Nanobody mutations at the surface of a Qipengyuania PilZ domain protein

A glutamate on a β-strand is the landmark of this site on a PilZ domain-containing protein from Qipengyuania. Around it lie an isoleucine, a phenylalanine and an arginine, with an asparagine-bearing loop to one side. The structures and rankings here are all predictions, with no affinity measurements behind them.

Target sequence: MTLQQRTFDRAASNLVIDCIVLRRRERAILCDISASGCRMELFDGFVQLGSTIIFELDERLAFAGEVVWTRGGEAGVQFTKPLPASIMTALEM

Starting nanobody: DVQLQESGGGLVQAGGSLRLSCAASGSISSLELMGWWRQAPGKEREFVARILINGRIRLADSVKGRFTISIDSAENTLALQMNRLKPEDTAVYYCFAYKYKNYWGQGTQVTVSS

Backbone model:
Amino acid sequence: MTLQQRTFDRAASNLVIDCIVLRRRERAILCDISASGCRMELFDGFVQLGSTIIFELDERLAFAGEVVWTRGGEAGVQFTKPLPASIMTALEM
Amino acid sequence: DVQLQESGGGLVQAGGSLRLSCAASGSISSLELMGWWRQAPGKEREFVARILINGRIRLADSVKGRFTISIDSAENTLALQMNRLKPEDTAVYYCFAYKYKNYWGQGTQVTVSS
């Protein structure tokens, strides 16, 4: 049996995360997270194509991306830089 | 902590229907987000459906028109009605909820035979 805690893959699960969109703090649901991007939806409201979104994982970890497509309230986000291993590890908590 | 328990899985022929239920410890109305994910053998898990506390629903494109997600407040359960099932729907289905942190059920097997 592995030492790693058996968990459902958190990187592909419904990850609830705080973010900043147009200088407003929002909550978002992320899924299909990879080092290069994700799909997202705000709890309330919509993001616009081309918007910069800053995701805040906790007080010390943040990453940014740009909305590259939208569809029916969902959005595709391309991260400004590929996520480093430290952030990928934190996302799979 | 919230505990989630799935039920309703089983074996069904293609074209058939199944209704999955997910019981939650405590009041389901206190949860902000609930939903379903699934994982087929040898594949990455995939999103199926979710419902937010404000009633907003999202379904994966592959199940739109066939699956319906709902909350039964009287029974304190989340349901997934699966119609016109296909062999591709064969998977372990996991209930999911969020309140301050993520909660997962243990999964229920759905097998769709041709």

Numbering runs sequentially along each chain rather than by an antibody scheme. Mutations are always in the nanobody, and each variant is compared with the current lead, initially the starting design.

S29→L + L33→I, both in CDR1, ranks about level with the start and is not kept. Neither residue at position 29 holds a lasting contact. L33 rests against target I29, and isoleucine keeps that contact while also reaching target F43, with no net benefit in this pairing.

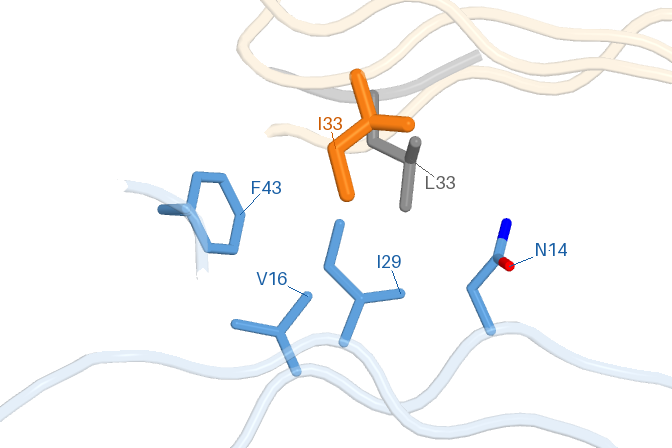
L33→I near target N14, V16, I29 and F43, with the old side chain in gray, the new one in orange and target residues in blue. The close-ups each come from a single predicted structure, whose polar contacts are dashed; the text counts only contacts that most of the models share.

E32→Y + N102→S ranks lower. E32 in CDR1 forms a salt bridge with target R27, whereas N102 in CDR3 only grazes target N14. Losing the charge pair is a plausible cause, but the mutations come together and the variant has no reliable placement on the target.

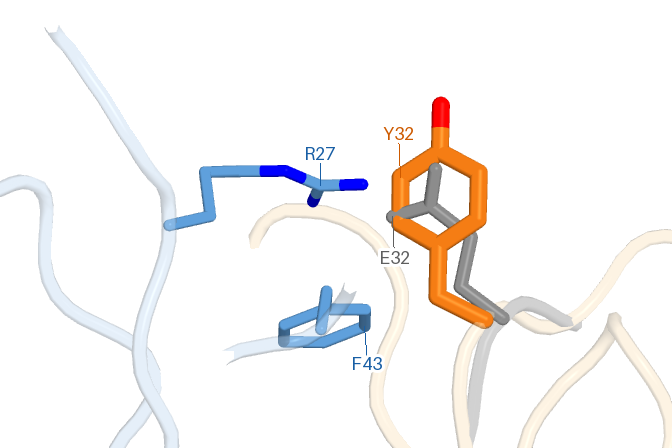
E32→Y near target R27 and F43, with the variant overlaid on the earlier pose.

N102→H alone also ranks lower. The asparagine's slight touch on target N14 does not explain this, and the histidine variant's pose is too uncertain to help.

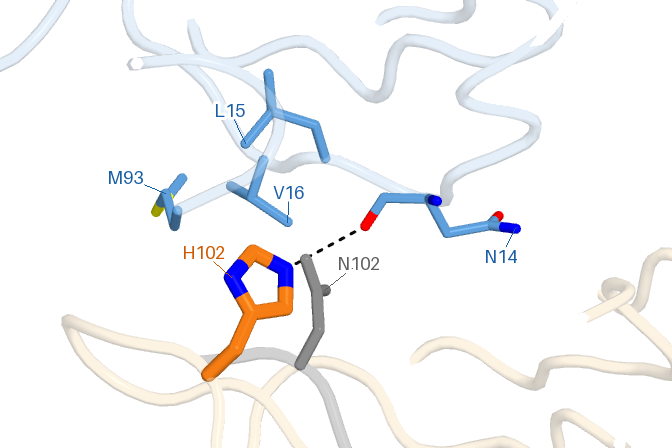
N102→H near target N14, L15, V16 and M93.

With R56→G, the design ranks lower. This CDR2 arginine lies against target E41, pairs with its charge and hydrogen-bonds to the backbone of target L42 and F43. Glycine has no side chain for any of that, which probably explains why no dependable pose emerges.

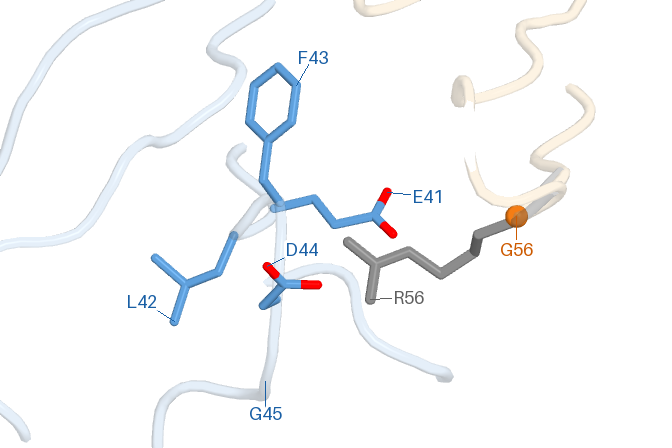
R56→G near target E41, L42, F43, D44 and G45, overlaid on the earlier pose.

E32→D + R50→N ranks below the current lead. Aspartate keeps the negative charge but has less reach toward target R27. Asparagine gives up the charge and length that let R50, in CDR2, pair with target E41 and lie against target I29. Either could matter, and the pose is unresolved.

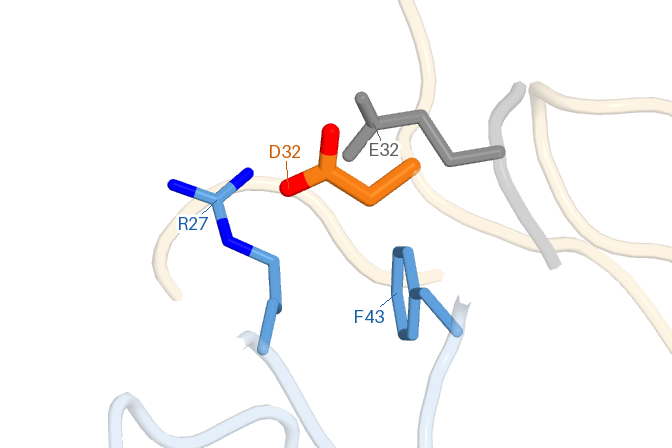
E32→D near target R27 and F43.

E32→D + R58→Y ranks lower too. The shorter acid now accompanies the loss of another CDR2 arginine, which forms a salt bridge with target E41 and a hydrogen bond to the backbone of target G72. Tyrosine cannot replace that charge, though the uncertain pose leaves its own contacts unknown.

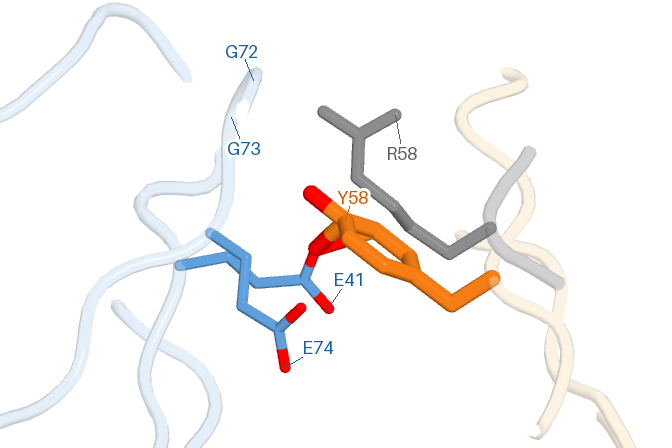
R58→Y near target E41, G72, G73 and E74.

For E32→Y + R56→Y, the rank is lower. Neutral rings replace the side chains that pair with target R27 and E41. No convincing complex results, suggesting that aromatic bulk is a poor substitute for these charges taken together.

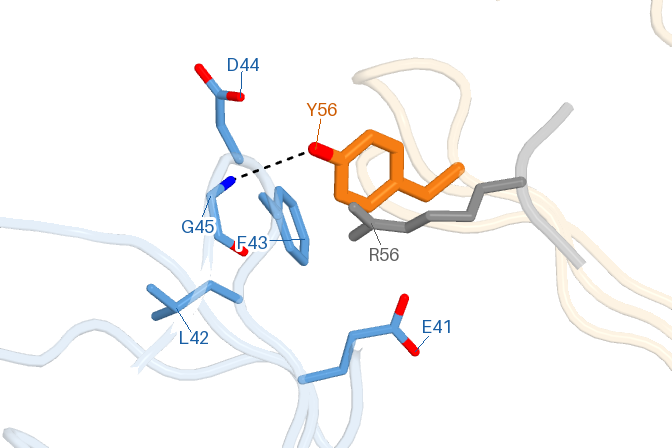
R56→Y near target E41, L42, F43, D44 and G45.

R58→Y + F96→Y ranks lower. It removes R58's salt bridge to target E41 and adds a hydroxyl to the CDR3 ring that sits against target N14. With no trustworthy pose, the hydroxyl's effect cannot be separated from the lost charge.

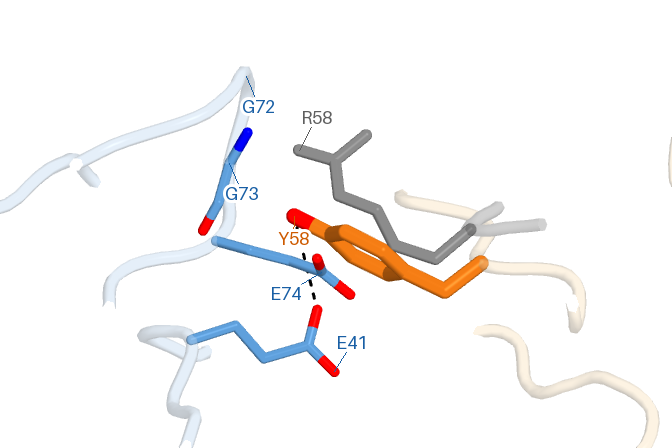
R58→Y near target E41, G72, G73 and E74.

R56→K + K99→R ranks higher and becomes the current lead. Lysine keeps the packing and salt bridge with target E41 and the hydrogen bond to target L42's backbone, but loses the one to target F43. Position 99 in CDR3 has no persistent contact before or after, while the nanobody's R58 now leans on target E74. Lysine evidently fits at 56, but the contacts do not clearly explain the gain or assign it to either mutation.

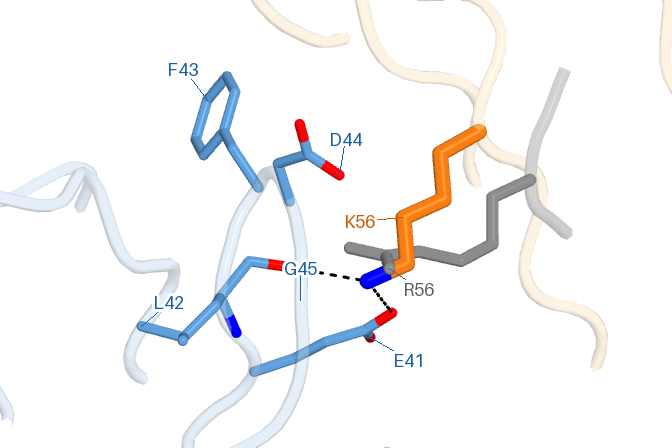
R56→K near target E41, L42, F43, D44 and G45.

R58→G ranks far lower than this new lead. Glycine strips away the packing on target E41 and E74, the salt bridge to the former and the hydrogen bond to target G72's backbone. The pose becomes unreliable. As a single mutation, this is good evidence that the arginine helps hold the modelled complex together.

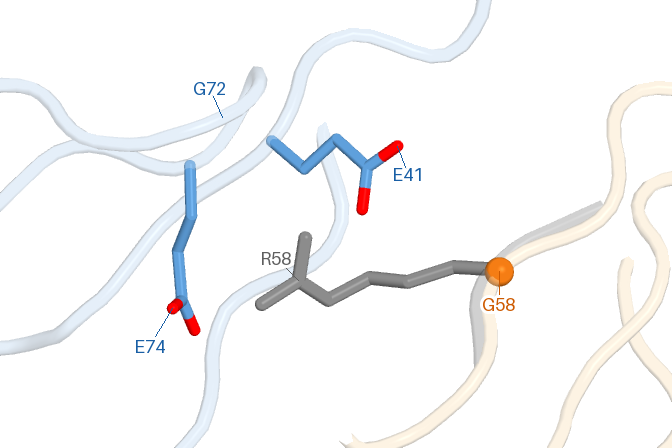
R58→G near target E41, G72 and E74, overlaid on the earlier pose.

R50→Y + Y98→F ranks much lower, with no settled pose. R50 gives up its charge pairing with target E41, while Y98, which lies on target V16 from CDR3, loses only its hydroxyl. The arginine is the likelier loss, though it is not tested alone.

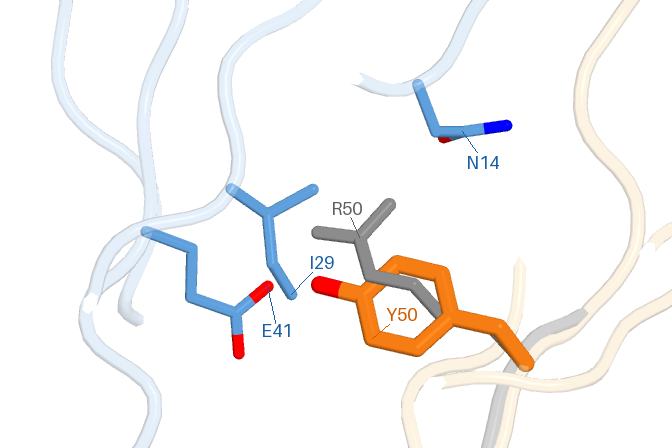
R50→Y near target N14, I29 and E41, overlaid on the earlier pose.

A much lower rank also follows K56→Y + Y98→D. The lysine's salt bridge to target E41 is removed, and a small acid replaces the ring covering hydrophobic target V16. Both look like chemical mismatches, but the model offers no firm placement to check.

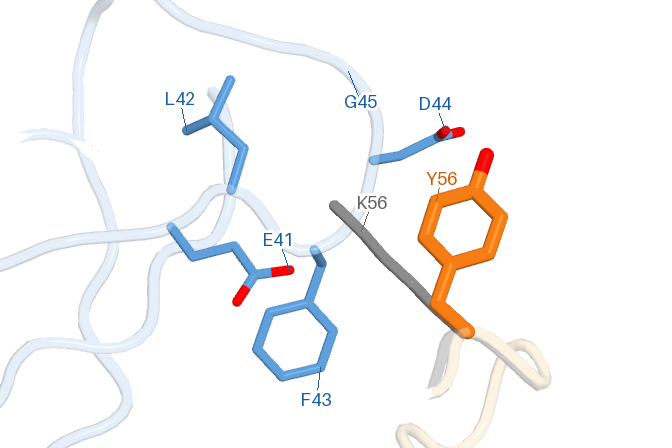
K56→Y near target E41, L42, F43, D44 and G45, overlaid on the earlier pose.

S29→L + F96→E ranks far higher and takes over as the current lead. Position 29 still has no stable contact. Where phenylalanine only packed against target N14, glutamate also hydrogen-bonds to its side chain and backbone, a natural match between a carboxylate and amide NH groups. The nanobody's R50 gains a hydrogen bond to target N14, its framework R45 gains one to target A12's backbone, and its W104 settles on target S13. R58's contact with target E74 drops away.

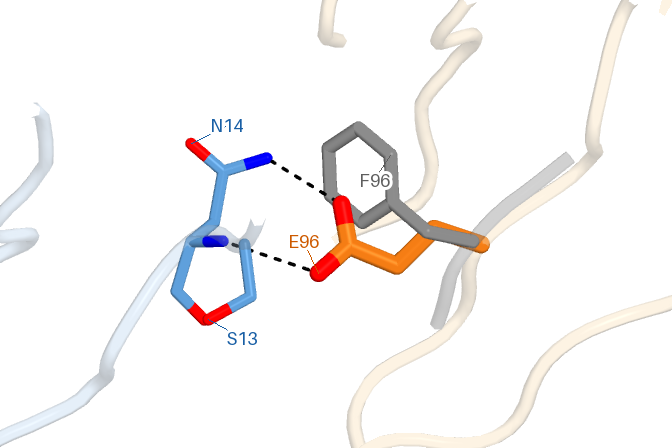
F96→E near target S13 and N14.

N54→I + R58→H ranks lower. In the current lead, N54 in CDR2 hydrogen-bonds to target D44 and the backbone of target F43, but isoleucine merely brushes them. Histidine packs and hydrogen-bonds with target E74 in place of arginine's links to target E41 and G72. The nanobody's K64 also comes close to target R71, a like charge. Any of these could contribute.

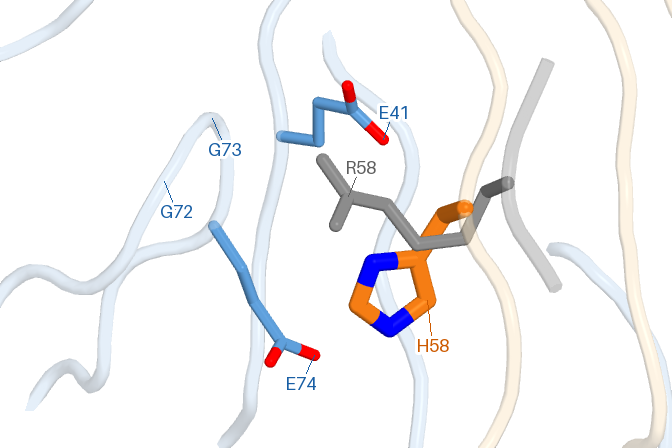
R58→H near target E41, G72, G73 and E74.

L33→I, this time alone, ranks lower. Isoleucine retains leucine's contacts with target N14 and I29 and adds target F43, so lost contacts are not the explanation. It showed no advantage in the earlier pairing either, and touching more of the target need not mean a better fit.

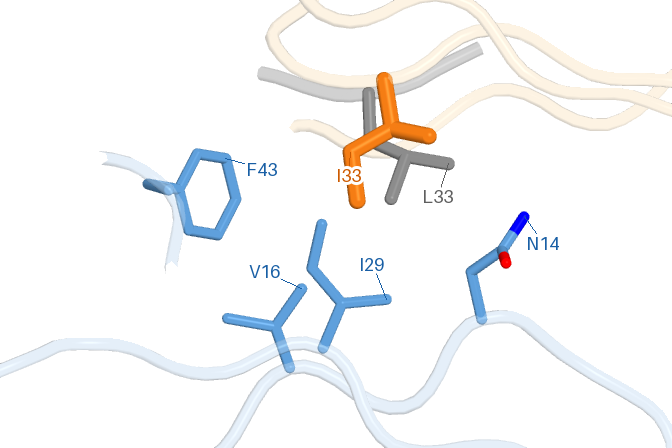
L33→I near target N14, V16, I29 and F43.

L33→Y + R58→N ranks far lower. Tyrosine stays on target I29 but trades target N14 for V16. Asparagine packs and hydrogen-bonds with target E41, without arginine's salt bridge or its bond to target G72. The whole pose shifts: the nanobody's E32 and Y98 gain contacts around target L15 and V16, while its framework W37 leaves target A12, S13 and N14.

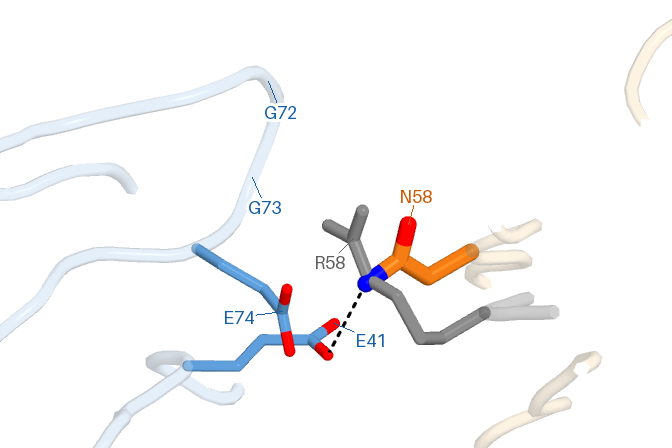
R58→N near target E41, G72, G73 and E74.

L33→F by itself ranks much lower. Like tyrosine, it keeps target I29 and exchanges target N14 for V16, and the nanobody's W37 again loses target A12 through N14. Since R58 is intact here, a ring at 33 appears sufficient to dislodge the framework from that loop.

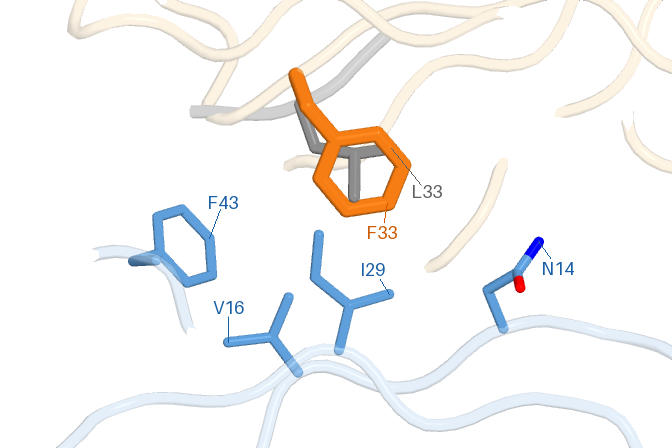
L33→F near target N14, V16, I29 and F43.

Reverting with E96→F ranks far lower. The ring still lies against target N14 but cannot make glutamate's hydrogen bonds. The nanobody's R45, R50 and N54 also lose hydrogen bonds, to target A12, N14 and D44 respectively. Because the nanobody's L29 stays in place, this points to E96 as the main source of the earlier jump.

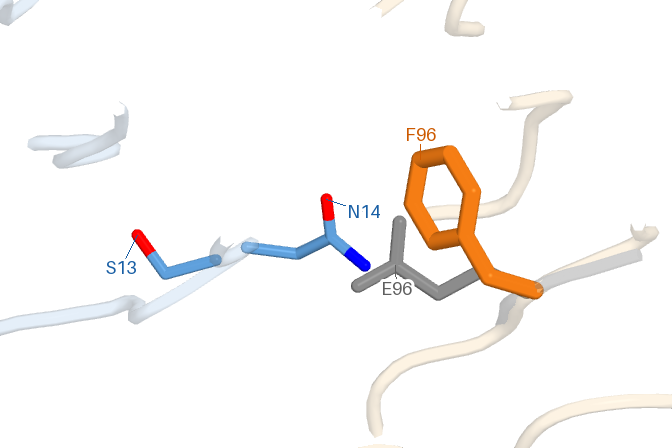
E96→F near target S13 and N14.

I53→D ranks higher and is kept. The CDR2 isoleucine has no regular target contact, whereas aspartate forms a salt bridge with target R27, joining the nanobody's E32 there. That added charge pairing probably accounts for the gain. The nanobody's E32 and L33 also pick up target V16, while its W37 lets go of target N14.

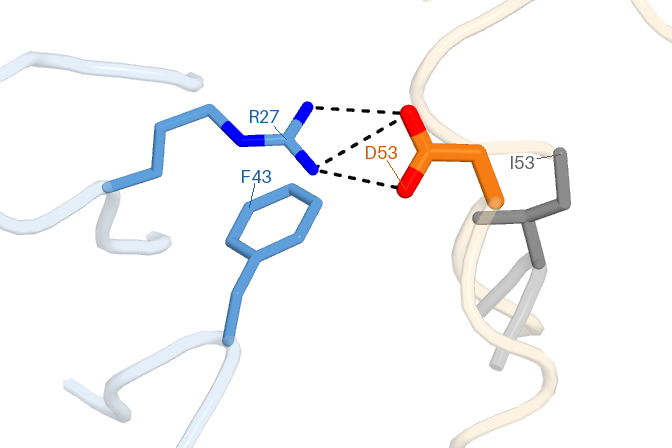
I53→D near target R27 and F43.

The best design overall carries S29→L + I53→D + R56→K + F96→E + K99→R. It ranks far higher than the start, and its interface is predicted with confidence.

Final nanobody: DVQLQESGGGLVQAGGSLRLSCAASGSILSLELMGWWRQAPGKEREFVARILDNGKIRLADSVKGRFTISIDSAENTLALQMNRLKPEDTAVYYCEAYRYKNYWGQGTQVTVSS

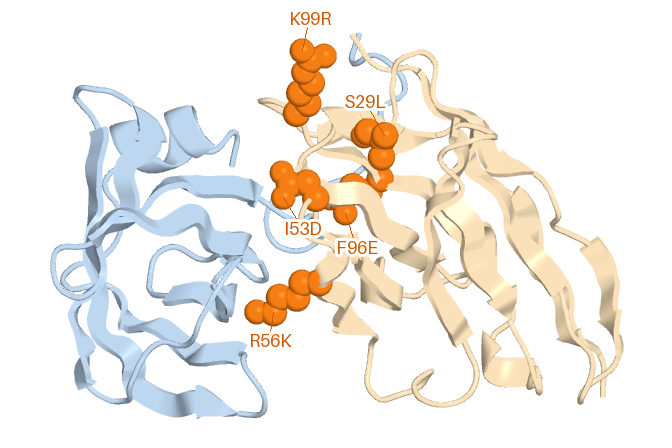
The whole final complex, with the target in pale blue, the nanobody in pale orange and side chains that differ from the start as orange spheres.

For this target, the predictions favor long, positive side chains around its E41, supplied by the nanobody's R50, K56 and R58. Single mutations support positions 56 and 58, while the evidence for 50 comes from pairs. They also favor acids at nanobody positions 32 and 53 facing target R27, and glutamate at 96 to hydrogen-bond with target N14.

Between these polar anchors, leucine is the preferred residue tried at nanobody position 33, over target N14, V16 and I29. The nanobody's L52 covers target I29 and F43, its Y98 covers target L15 and V16, and its N54 hydrogen-bonds to target F43 and D44, though none is tested alone. Framework W37, R45 and W104 hold the target loop around A12 and S13. The models argue against neutralizing the charges around target E41, placing a ring at nanobody position 33, or offering target N14 only a hydrophobic surface from position 96.